Engineer: The target is protein GrpE from Alphaproteobacteria.

Target sequence: MTTQGARPKEQNEAETDSGPAEGQAAGGAAEGAAEGTAETALDPREAEILSLTVERDELKDRLLRALAEAENARKRAERDRRDAENFGATRLARDLLTVHDSLVRALESVDDRQRAEMGAFIEGIELTHRELLNAFARNRIEAVRPQPGDRFDPNLHQAMFEVPAPGAEPGTIVQVINEGFTIAGRLLRAAQVGVAAAAPAASDEPAEAGQAEDTPPA

Starting minibinder sequence: SREMERQFLLKIAGYFKENILNLERERREAADNGGDDDDLDYYDGRIGINSIFYLIFLSIAASL

Modelled complex:
């Protein structure tokens, strides 16, 4: 067995030198100029050795490049596989956000008479909504819940309208229409808000500690 | 108050029906603008889930 398989051996061909000067295959004339006074007088065996050395070095370079490309392809394929697994969960989560919104709208419409007369029924629906949020949390899906008075953040919020708001600073949130959500720090849906009459795009000023998709919002 | 419960369930079903109608309109607009299969699958998935919830709440309301 021999052994030396693991290491130096590549020295069978690559080890001593990977850059012979003679690029040879290109016609002997160019090669001969570099060889000095004996260019055409080379022993046929010596000329063949030079040619084979150039070919070996070219093949070595192509092999190394192919190995690097294969490794890059393997890494990309692994990332794409992980993204494909998460992409399926992301699409389902996006589809379920309208279910969440509709449950919230219904529960927010409950008045005191309804709660007094059918409280256990309402609590059952509230429990169902809470279990939905628990399932979201187990899958790293988290709500983006701005409050009126918070500053608009274009990385997490979508301004659906602007209104004049005396007394409110421009670029602050005056109304929340729907909550936003993230999955694993990536935005699934921006929170849909109304803002005081100001240009939201101008507030890209962020000292965005923690605004990136990979970083949870602080 | 079964009638209050039925009306509340019908309100919830109405939200899902509203979602479906909006999504169907958006899907037609996307198809008219040359949307590909992935664009249309986006709407079909959401329409499907909202339809399931619409039917669930509508059926529960009808059984009251």
């Amino acid at each position: 067995m021999t052994t030396q398989g693991a290491r130096p051996k590549e020295q069978n061909e690559a080890e001593t030198d990977s850059g012979p000067a003679e690029g040879q295959a290109a016609g002997g004339a160019a090669e001969g100029a570099a060889e000095g006074t004996a260019e055409t007088a080379l022993d046929p065996r010596e000329a063949e050795i030079l040619s084979l050395t150039v070919e070996r070095d070219e093949l070595k370079d192509r092999l190394l490049r192919a190995l690097a490309e294969a490794e890059n392809a393997r890494k990309r394929a692994e990332r794409d596989r992980r993204d494909a697994e998460n992409f399926g969960a992301t699409r389902l989560a996006r589809d379920l956000l309208t279910v969440h919104d509709s449950l919230v709208r219904a529960l927010e419409s409950v008045d005191d008479r309804q709660r007094a007369e059918m409280g256990a029924f309402i609590e059952g629906i509230e429990l169902t909504h809470r279990e939905l949020l628990n399932a979201f949390a187990r899958n790293r899906i988290e709500a983006v819940r701005p409050q009126p008075g918070d500053r608009f953040d274009p990385n997490l919020h979508q301004a659906m309208f602007e209104v004049p708001a005396p007394g409110a600073e421009p670029g602050t949130i005056v109304q929340v229409i729907n909550e936003g959500f993230t999955i694993a720090g990536r935005l699934l849906r921006a929170a849909q808000v109304g803002v005081a009459a100001a240009a939201p795009a101008a507030s890209d000023e962020p000292a965005e500690a923690g605004q990136a998709e990979d970083t949870p919002p602080a | 108050s079964r009638e209050m419960e039925r009306q509340f369930l019908l309100k919830i079903a109405g939200y899902f029906k509203e979602n479906i109608l909006n999504l169907e309109r958006e899907r037609r607009e996307a198809a008219d603008n040359g949307g590909d299969d992935d664009d249309l699958d986006y709407y079909d998935g959401r329409i499907g889930i909202n339809s399931i919830f619409y039917l669930i709440f509508l059926s529960i309301a009808a059984s009251l």

Analyst: All structures and binding outcomes here are computed predictions, not experimental measurements.

Engineer: If we introduce F16->Y in the binder's first helix, should we expect an improvement?

Analyst: No, expect a decline. F16 rests against the target's V99 and S102, whereas the tyrosine candidate cannot be placed on the target with confidence. The added hydroxyl may be too bulky or too polar for that spot, but there are no reliable new contacts to check. The starting design remains the baseline.

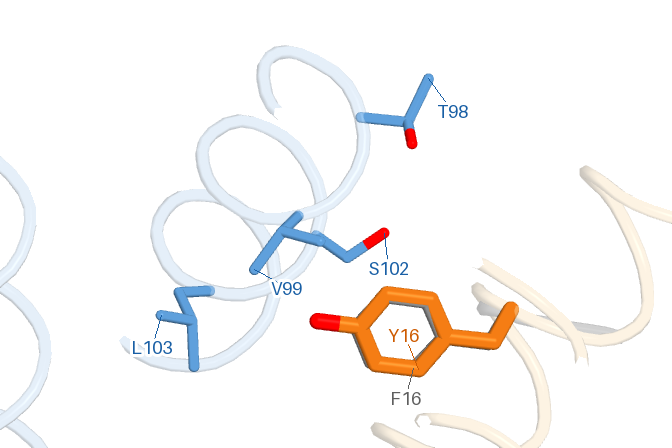
F16->Y, with the old side chain in gray, the new one in orange, and target residues T98, V99, S102 and L103 in blue. Each close-up shows one of several predicted models, with close polar atoms joined by dashes; the text goes by what most predictions agree on, which may be fewer bonds.

Engineer: Do Y15->V and R46->A together give the binder better affinity than the baseline has?

Analyst: No, predicted affinity is far poorer. Y15, in the first helix, lies across the target's S102, R105 and A106, while R46, in the second, meets the target's D95. No dependable bound structure emerges with both shortened. Lost contact surface is a plausible cause, though neither replacement can be singled out.

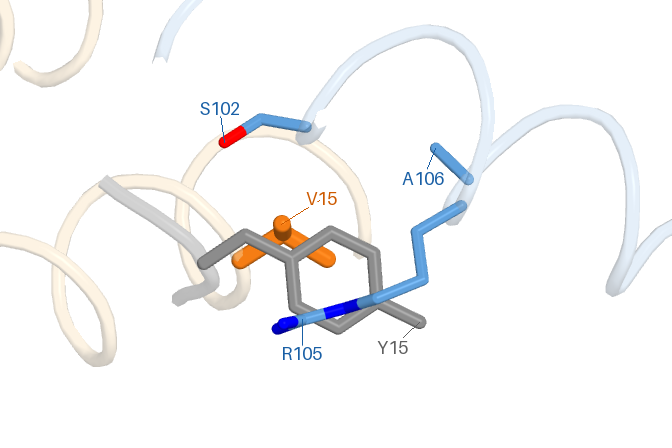
Y15->V beside target residues S102, R105 and A106.

Engineer: Is it true that L23->F would leave binding unaffected?

Analyst: No, predicted binding rises. L23, in the first helix, makes no consistent contact with the target, but phenylalanine settles against the target's T98. The larger ring probably spans a gap that leucine leaves open, and threonine has a methyl group that suits a nonpolar neighbor. This candidate becomes the baseline.

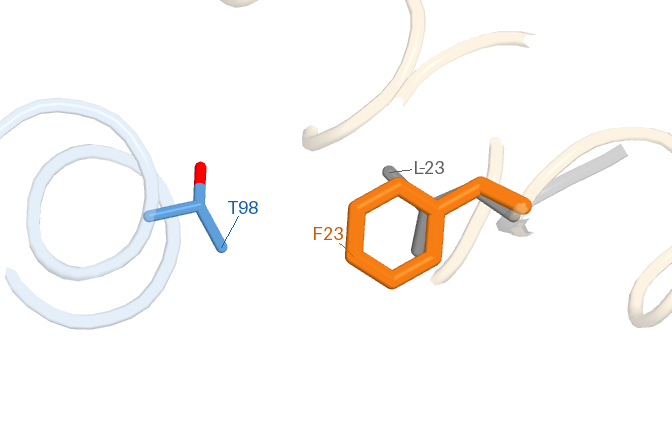
L23->F with target residue T98.

Engineer: Does F8->Y sacrifice binding strength?

Analyst: Yes, modelled strength falls. F8, in the first helix, sits among the target's A106, V110, M118, F121 and I122. Tyrosine keeps those neighbors and adds a hydrogen bond to the backbone of A106, which may not repay the cost of burying a hydroxyl in such oily surroundings. Elsewhere, binder R46 trades its salt bridge with target D95 for a hydrogen bond to the backbone of target R94.

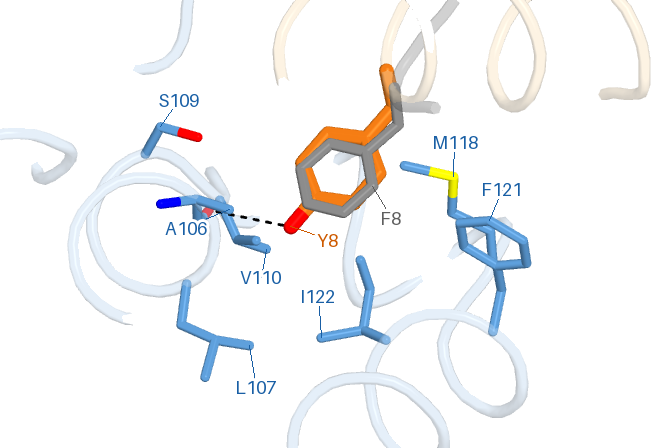
F8->Y among target residues A106, V110, M118, F121 and I122.

Engineer: After F16->L, does binding to the target go down?

Analyst: No, it is predicted to go up instead. Leucine touches the target's V99 and S102, just as phenylalanine does. Meanwhile, binder F8 reaches target L107, binder F53 reaches target L96, and binder N19 gains a hydrogen bond to the backbone of target T98. A smaller nonpolar side chain may let the helices seat more closely, which would also fit tyrosine's poorer showing here. L16 joins F23 in the baseline.

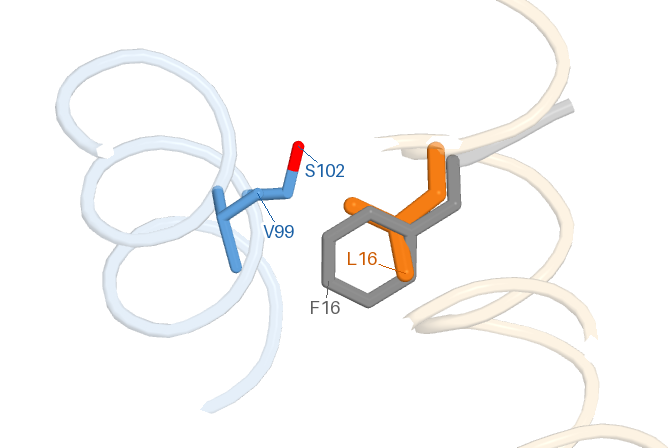
F16->L next to target residues V99 and S102.

Engineer: Should we expect N19->Y to improve the binder?

Analyst: No, expect weaker binding. From the first helix, N19 forms hydrogen bonds with the target's S102 and the backbone of its T98. Tyrosine instead leans on T98 and hydrogen-bonds to target R105, while binder I12 picks up target L103. Those gains apparently do not make up for the bonds of the compact amide.

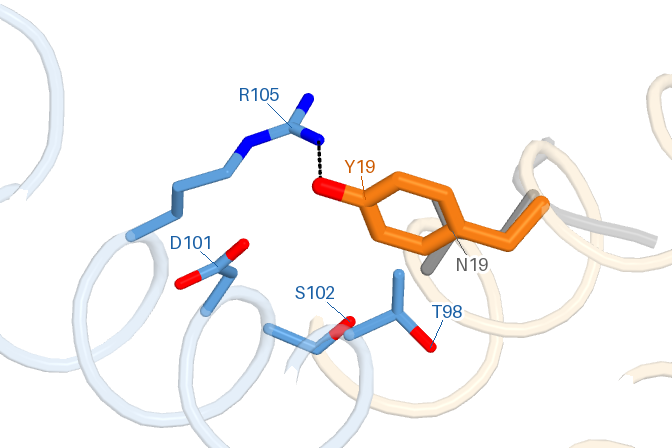
N19->Y with target residues T98, D101, S102 and R105.

Engineer: Does combining Y15->W with G45->S give better affinity than the baseline?

Analyst: No, computed affinity is much poorer. Tryptophan retains the target's S102 and R105 but loses its A106, and the salt bridge from binder E18 to target R105 disappears. In the second helix, G45 only grazes target D95, whereas serine hydrogen-bonds to it. The larger ring may disturb the arrangement around R105, but the serine could contribute to the decline despite its new bond.

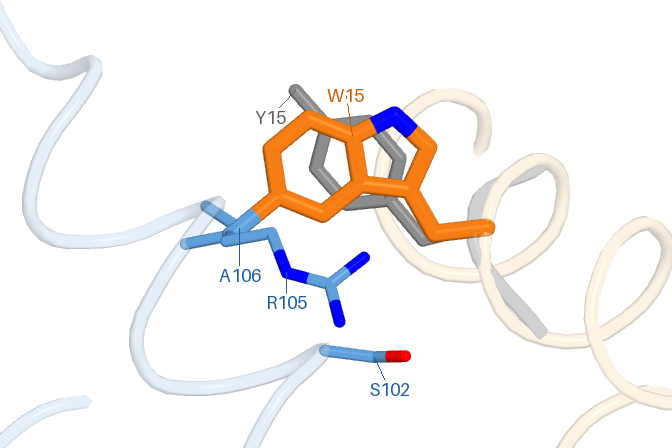
Y15->W against target residues S102, R105 and A106.

Engineer: Would Y15->D alone leave binding unaffected?

Analyst: No, predicted binding drops sharply. Aspartate forms a salt bridge with target R105 but gives up the ring's packing against the target's S102, R105 and A106. Binder E18 loses its salt bridge to R105, binder D41 loses its bridge to target R91, and binder N19 loses its bond to the backbone of target T98. A charge pair seems a poor substitute for tyrosine's broad surface, and it may compete with E18.

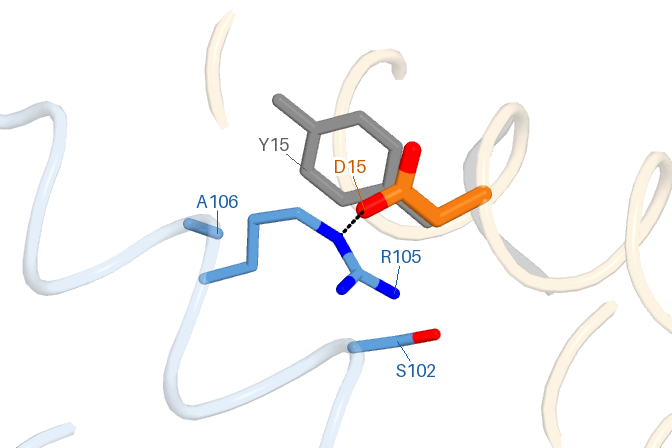
Y15->D facing target residues S102, R105 and A106.

Engineer: Do E5->D and I49->V together sacrifice binding strength?

Analyst: Yes, the predicted loss is large. E5, in the first helix, lies against the target's M118 and F121, and I49, in the second, against its D95 and L96. Each replacement keeps the chemical character but removes a carbon, so reduced reach may matter. The candidate's placement is too uncertain to show which contacts suffer, and either replacement could be responsible.

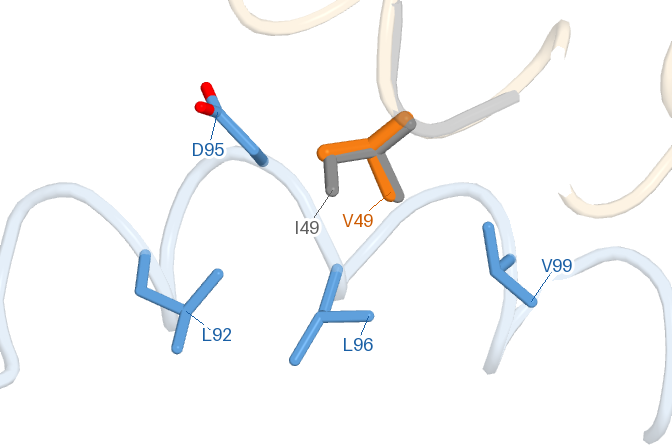
I49->V near target residues L92, D95, L96 and V99.

Engineer: Does binding go down after S1->T?

Analyst: No, it stays level in the prediction. This residue sits in the loop at the binder's very start, and both serine and threonine merely brush the target's E117. The extra methyl group seems to have little to do there. The baseline keeps S1.

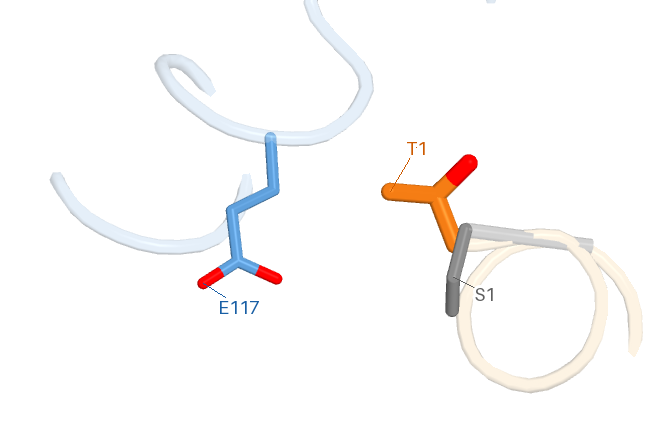
S1->T with target residue E117.

Engineer: If we introduce E5->N and E18->K, should the binder improve?

Analyst: No, expect a decline. Asparagine keeps contact with the target's F121 but loses its M118. Further along the first helix, E18's salt bridge with target R105 gives way to a lysine with no lasting contact, plausibly because like charges repel. A backbone hydrogen bond appears between binder S1 and target E117. Both replacements remove an interaction, so their shares of the decline are unclear.

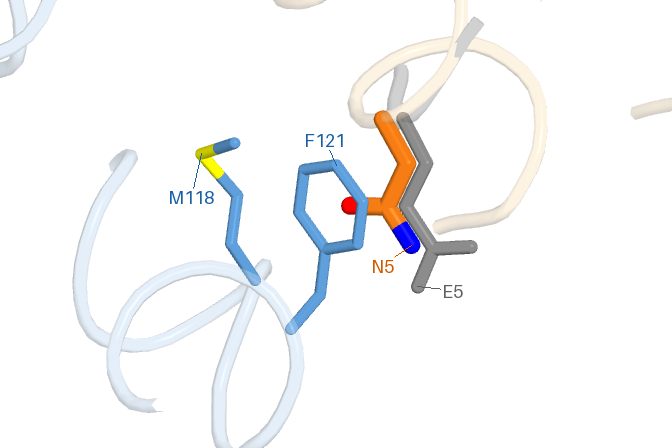
E5->N beside target residues M118 and F121.

Engineer: Does the candidate with I12->P and L16->F have better affinity than the baseline?

Analyst: No, far poorer affinity is predicted. In the baseline, I12 touches the target's A106 and L16 its V99 and S102, while this candidate has no trustworthy bound arrangement. Proline lacks the backbone hydrogen that helical bonding needs and may distort the first helix. Position 16 also returns to the less favored phenylalanine, so proline cannot be assigned the whole loss.

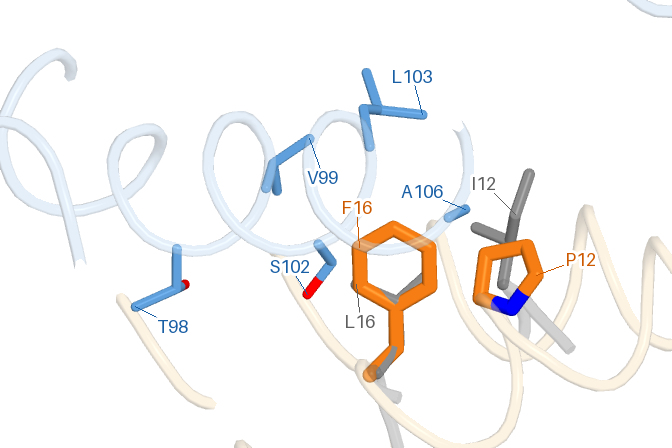
I12->P and L16->F with target residues T98, V99, S102, L103 and A106.

Engineer: Is it true that I49->R would leave binding unaffected?

Analyst: Yes, modelled binding is essentially unaffected. Arginine preserves isoleucine's contacts with the target's D95 and L96 and also reaches its L92. The long carbon stem probably stands in for isoleucine, and no salt bridge with D95 appears. With no clear advantage, I49 stays in the baseline.

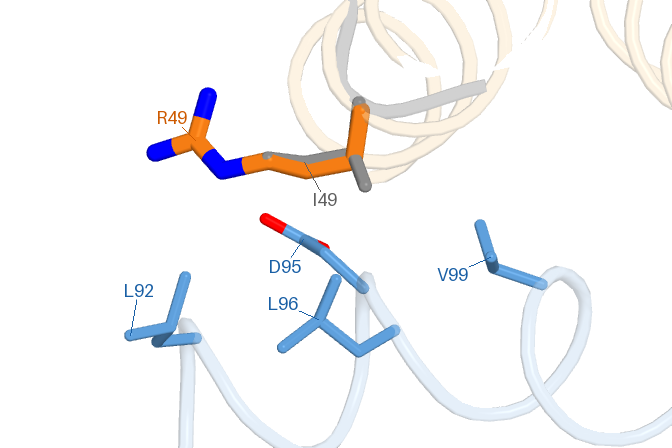
I49->R alongside target residues L92, D95, L96 and V99.

Engineer: Does pairing F8->M with N19->Q cost binding strength?

Analyst: Yes, a great deal of predicted strength. Baseline F8 nestles among the target's A106, L107, V110, M118, F121, I122 and I125, and N19 hydrogen-bonds to its T98 and S102. Flexible methionine may fill that pocket less well, and the longer glutamine may misplace its amide. With no reliable structure for this candidate, neither explanation can be preferred.

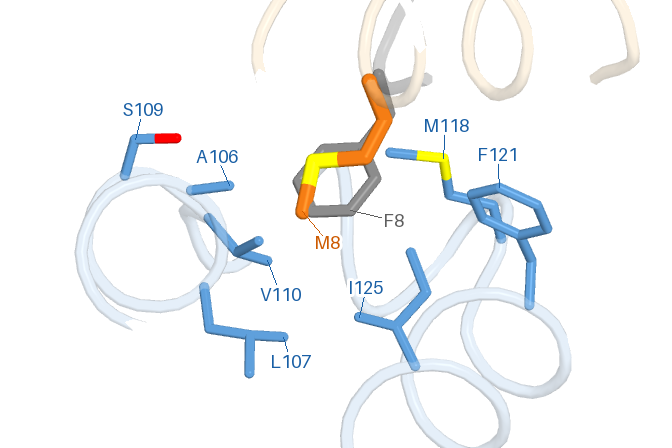
F8->M amid target residues A106, L107, V110, M118, F121 and I125.

Engineer: After Y42->E and G48->R, both in the second helix, does binding go down?

Analyst: No, computed binding goes up instead. Y42 has only glancing contact with the target's D95, and glutamate only skims its R91 and D95. Position 48 has no persistent target contact before or after. Binder R46 even loses its packing with target R94 and its salt bridge with D95, so the contacts do not explain the gain. Replacing glycine might steady the helix, or glutamate might be drawn toward R91, but neither effect is isolated. Both replacements enter the baseline.

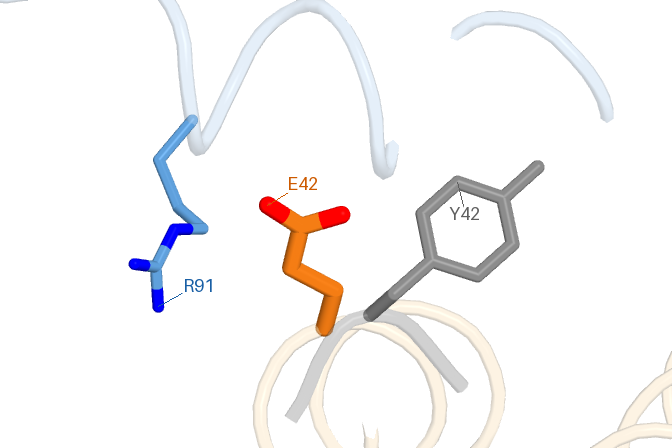
Y42->E with target residue R91.

Engineer: Should we expect an improvement from R2->K?

Analyst: No, expect no meaningful change. Near the start of the first helix, neither arginine nor lysine engages the target consistently, and the positive charge is conserved, so the target probably sees much the same surface. The baseline retains R2.

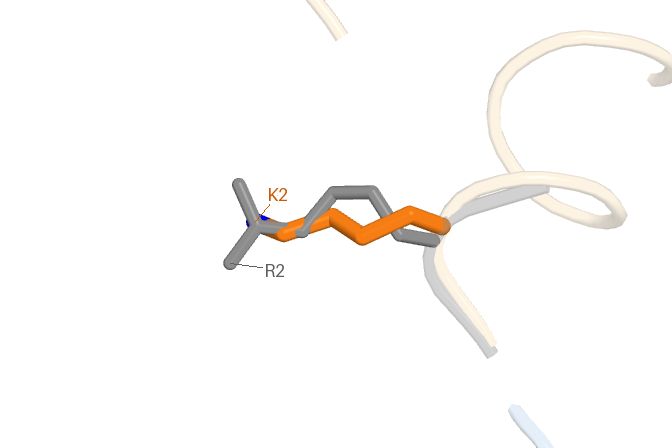
R2->K, with no target residue close enough to be drawn.

Engineer: Does E5->I give better affinity than the baseline has?

Analyst: No, predicted affinity is poorer. Isoleucine touches the target's M118 and F121 as glutamate does, but binder F8 loses target L107 and binder K11 loses target A106. A side chain branched near the backbone may shift how this end of the helix sits, even though its nonpolar character looks suited to those neighbors.

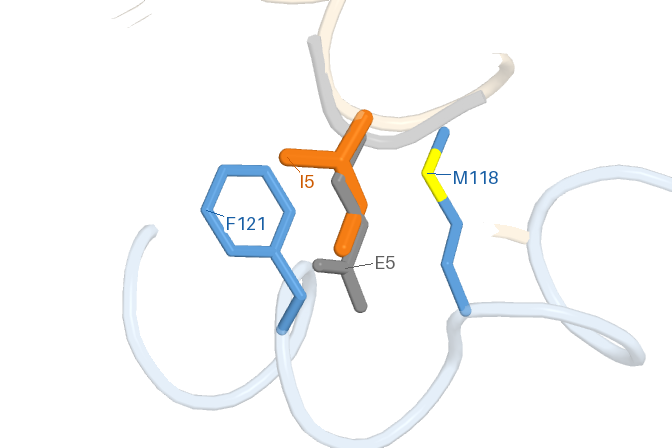
E5->I against target residues M118 and F121.

Engineer: Would N50->D leave binding unaffected?

Analyst: No, binding is expected to drop. N50, in the second helix, hydrogen-bonds to the target's T98, and so does aspartate, so the contacts alone give no explanation. One possibility is that a negative charge is costly at the interface near target D95.

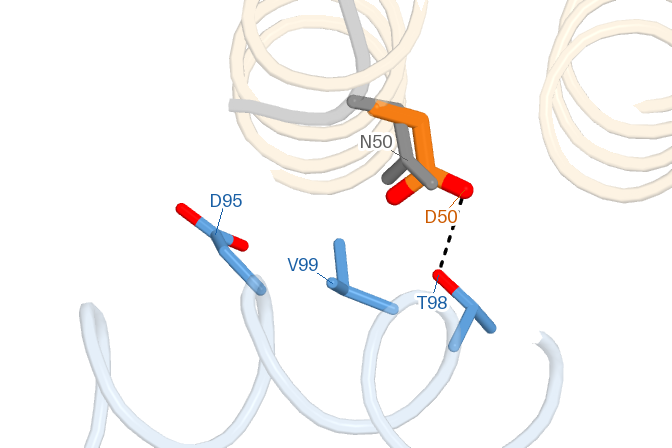
N50->D near target residues D95, T98 and V99.

Engineer: Which design ranks best overall?

Analyst: The one carrying L23->F, F16->L, Y42->E and G48->R. Its predicted binding is far better than the starting design's, and its interface is modelled with confidence.

Final sequence: SREMERQFLLKIAGYLKENILNFERERREAADNGGDDDDLDEYDGRIRINSIFYLIFLSIAASL

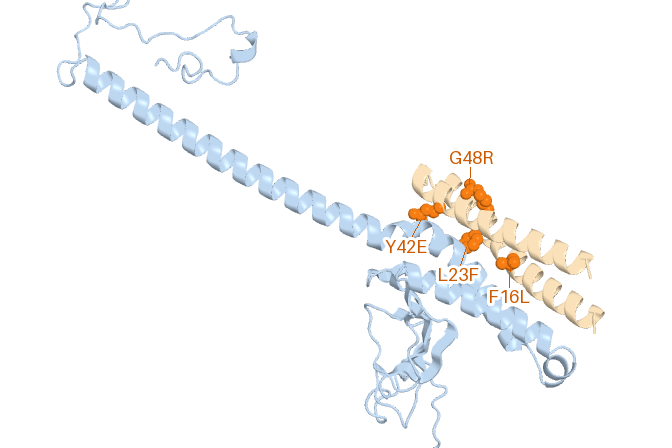
The whole final complex, with the target in pale blue, the binder in pale orange, and side chains that differ from the start as orange spheres.

Engineer: What does this target want from a binder?

Analyst: The predictions favor a first helix with closely fitted side chains. That means phenylalanine at binder position 8 for the pocket around target V110, M118 and F121, tyrosine at 15 across target S102, R105 and A106, leucine at 16 beside target V99, and phenylalanine at 23 against target T98. Binder M4, L9 and I12 add nonpolar contact, and glutamate is preferred at position 5.

They also favor keeping specific polar pairings: binder N19 with target T98 and S102, binder E18 with target R105, and the binder's neutral N50 with target T98. On the second helix, I49 and F53 cover the area around target L96, with arginine tolerated at 49. Binder E42 and R48 are favored as a pair, and positions 1 and 2 accept conservative replacements.

The predictions disfavor adding a hydroxyl to the ring at 8 or 16, aspartate at 15 or 50, tyrosine at 19 and isoleucine at 5. Proline at 12, lysine at 18 and valine or tryptophan at 15 also look risky, although they appear only in paired replacements. A new hydrogen bond or salt bridge is not enough to improve predicted binding here, so each should be weighed against the contacts it displaces.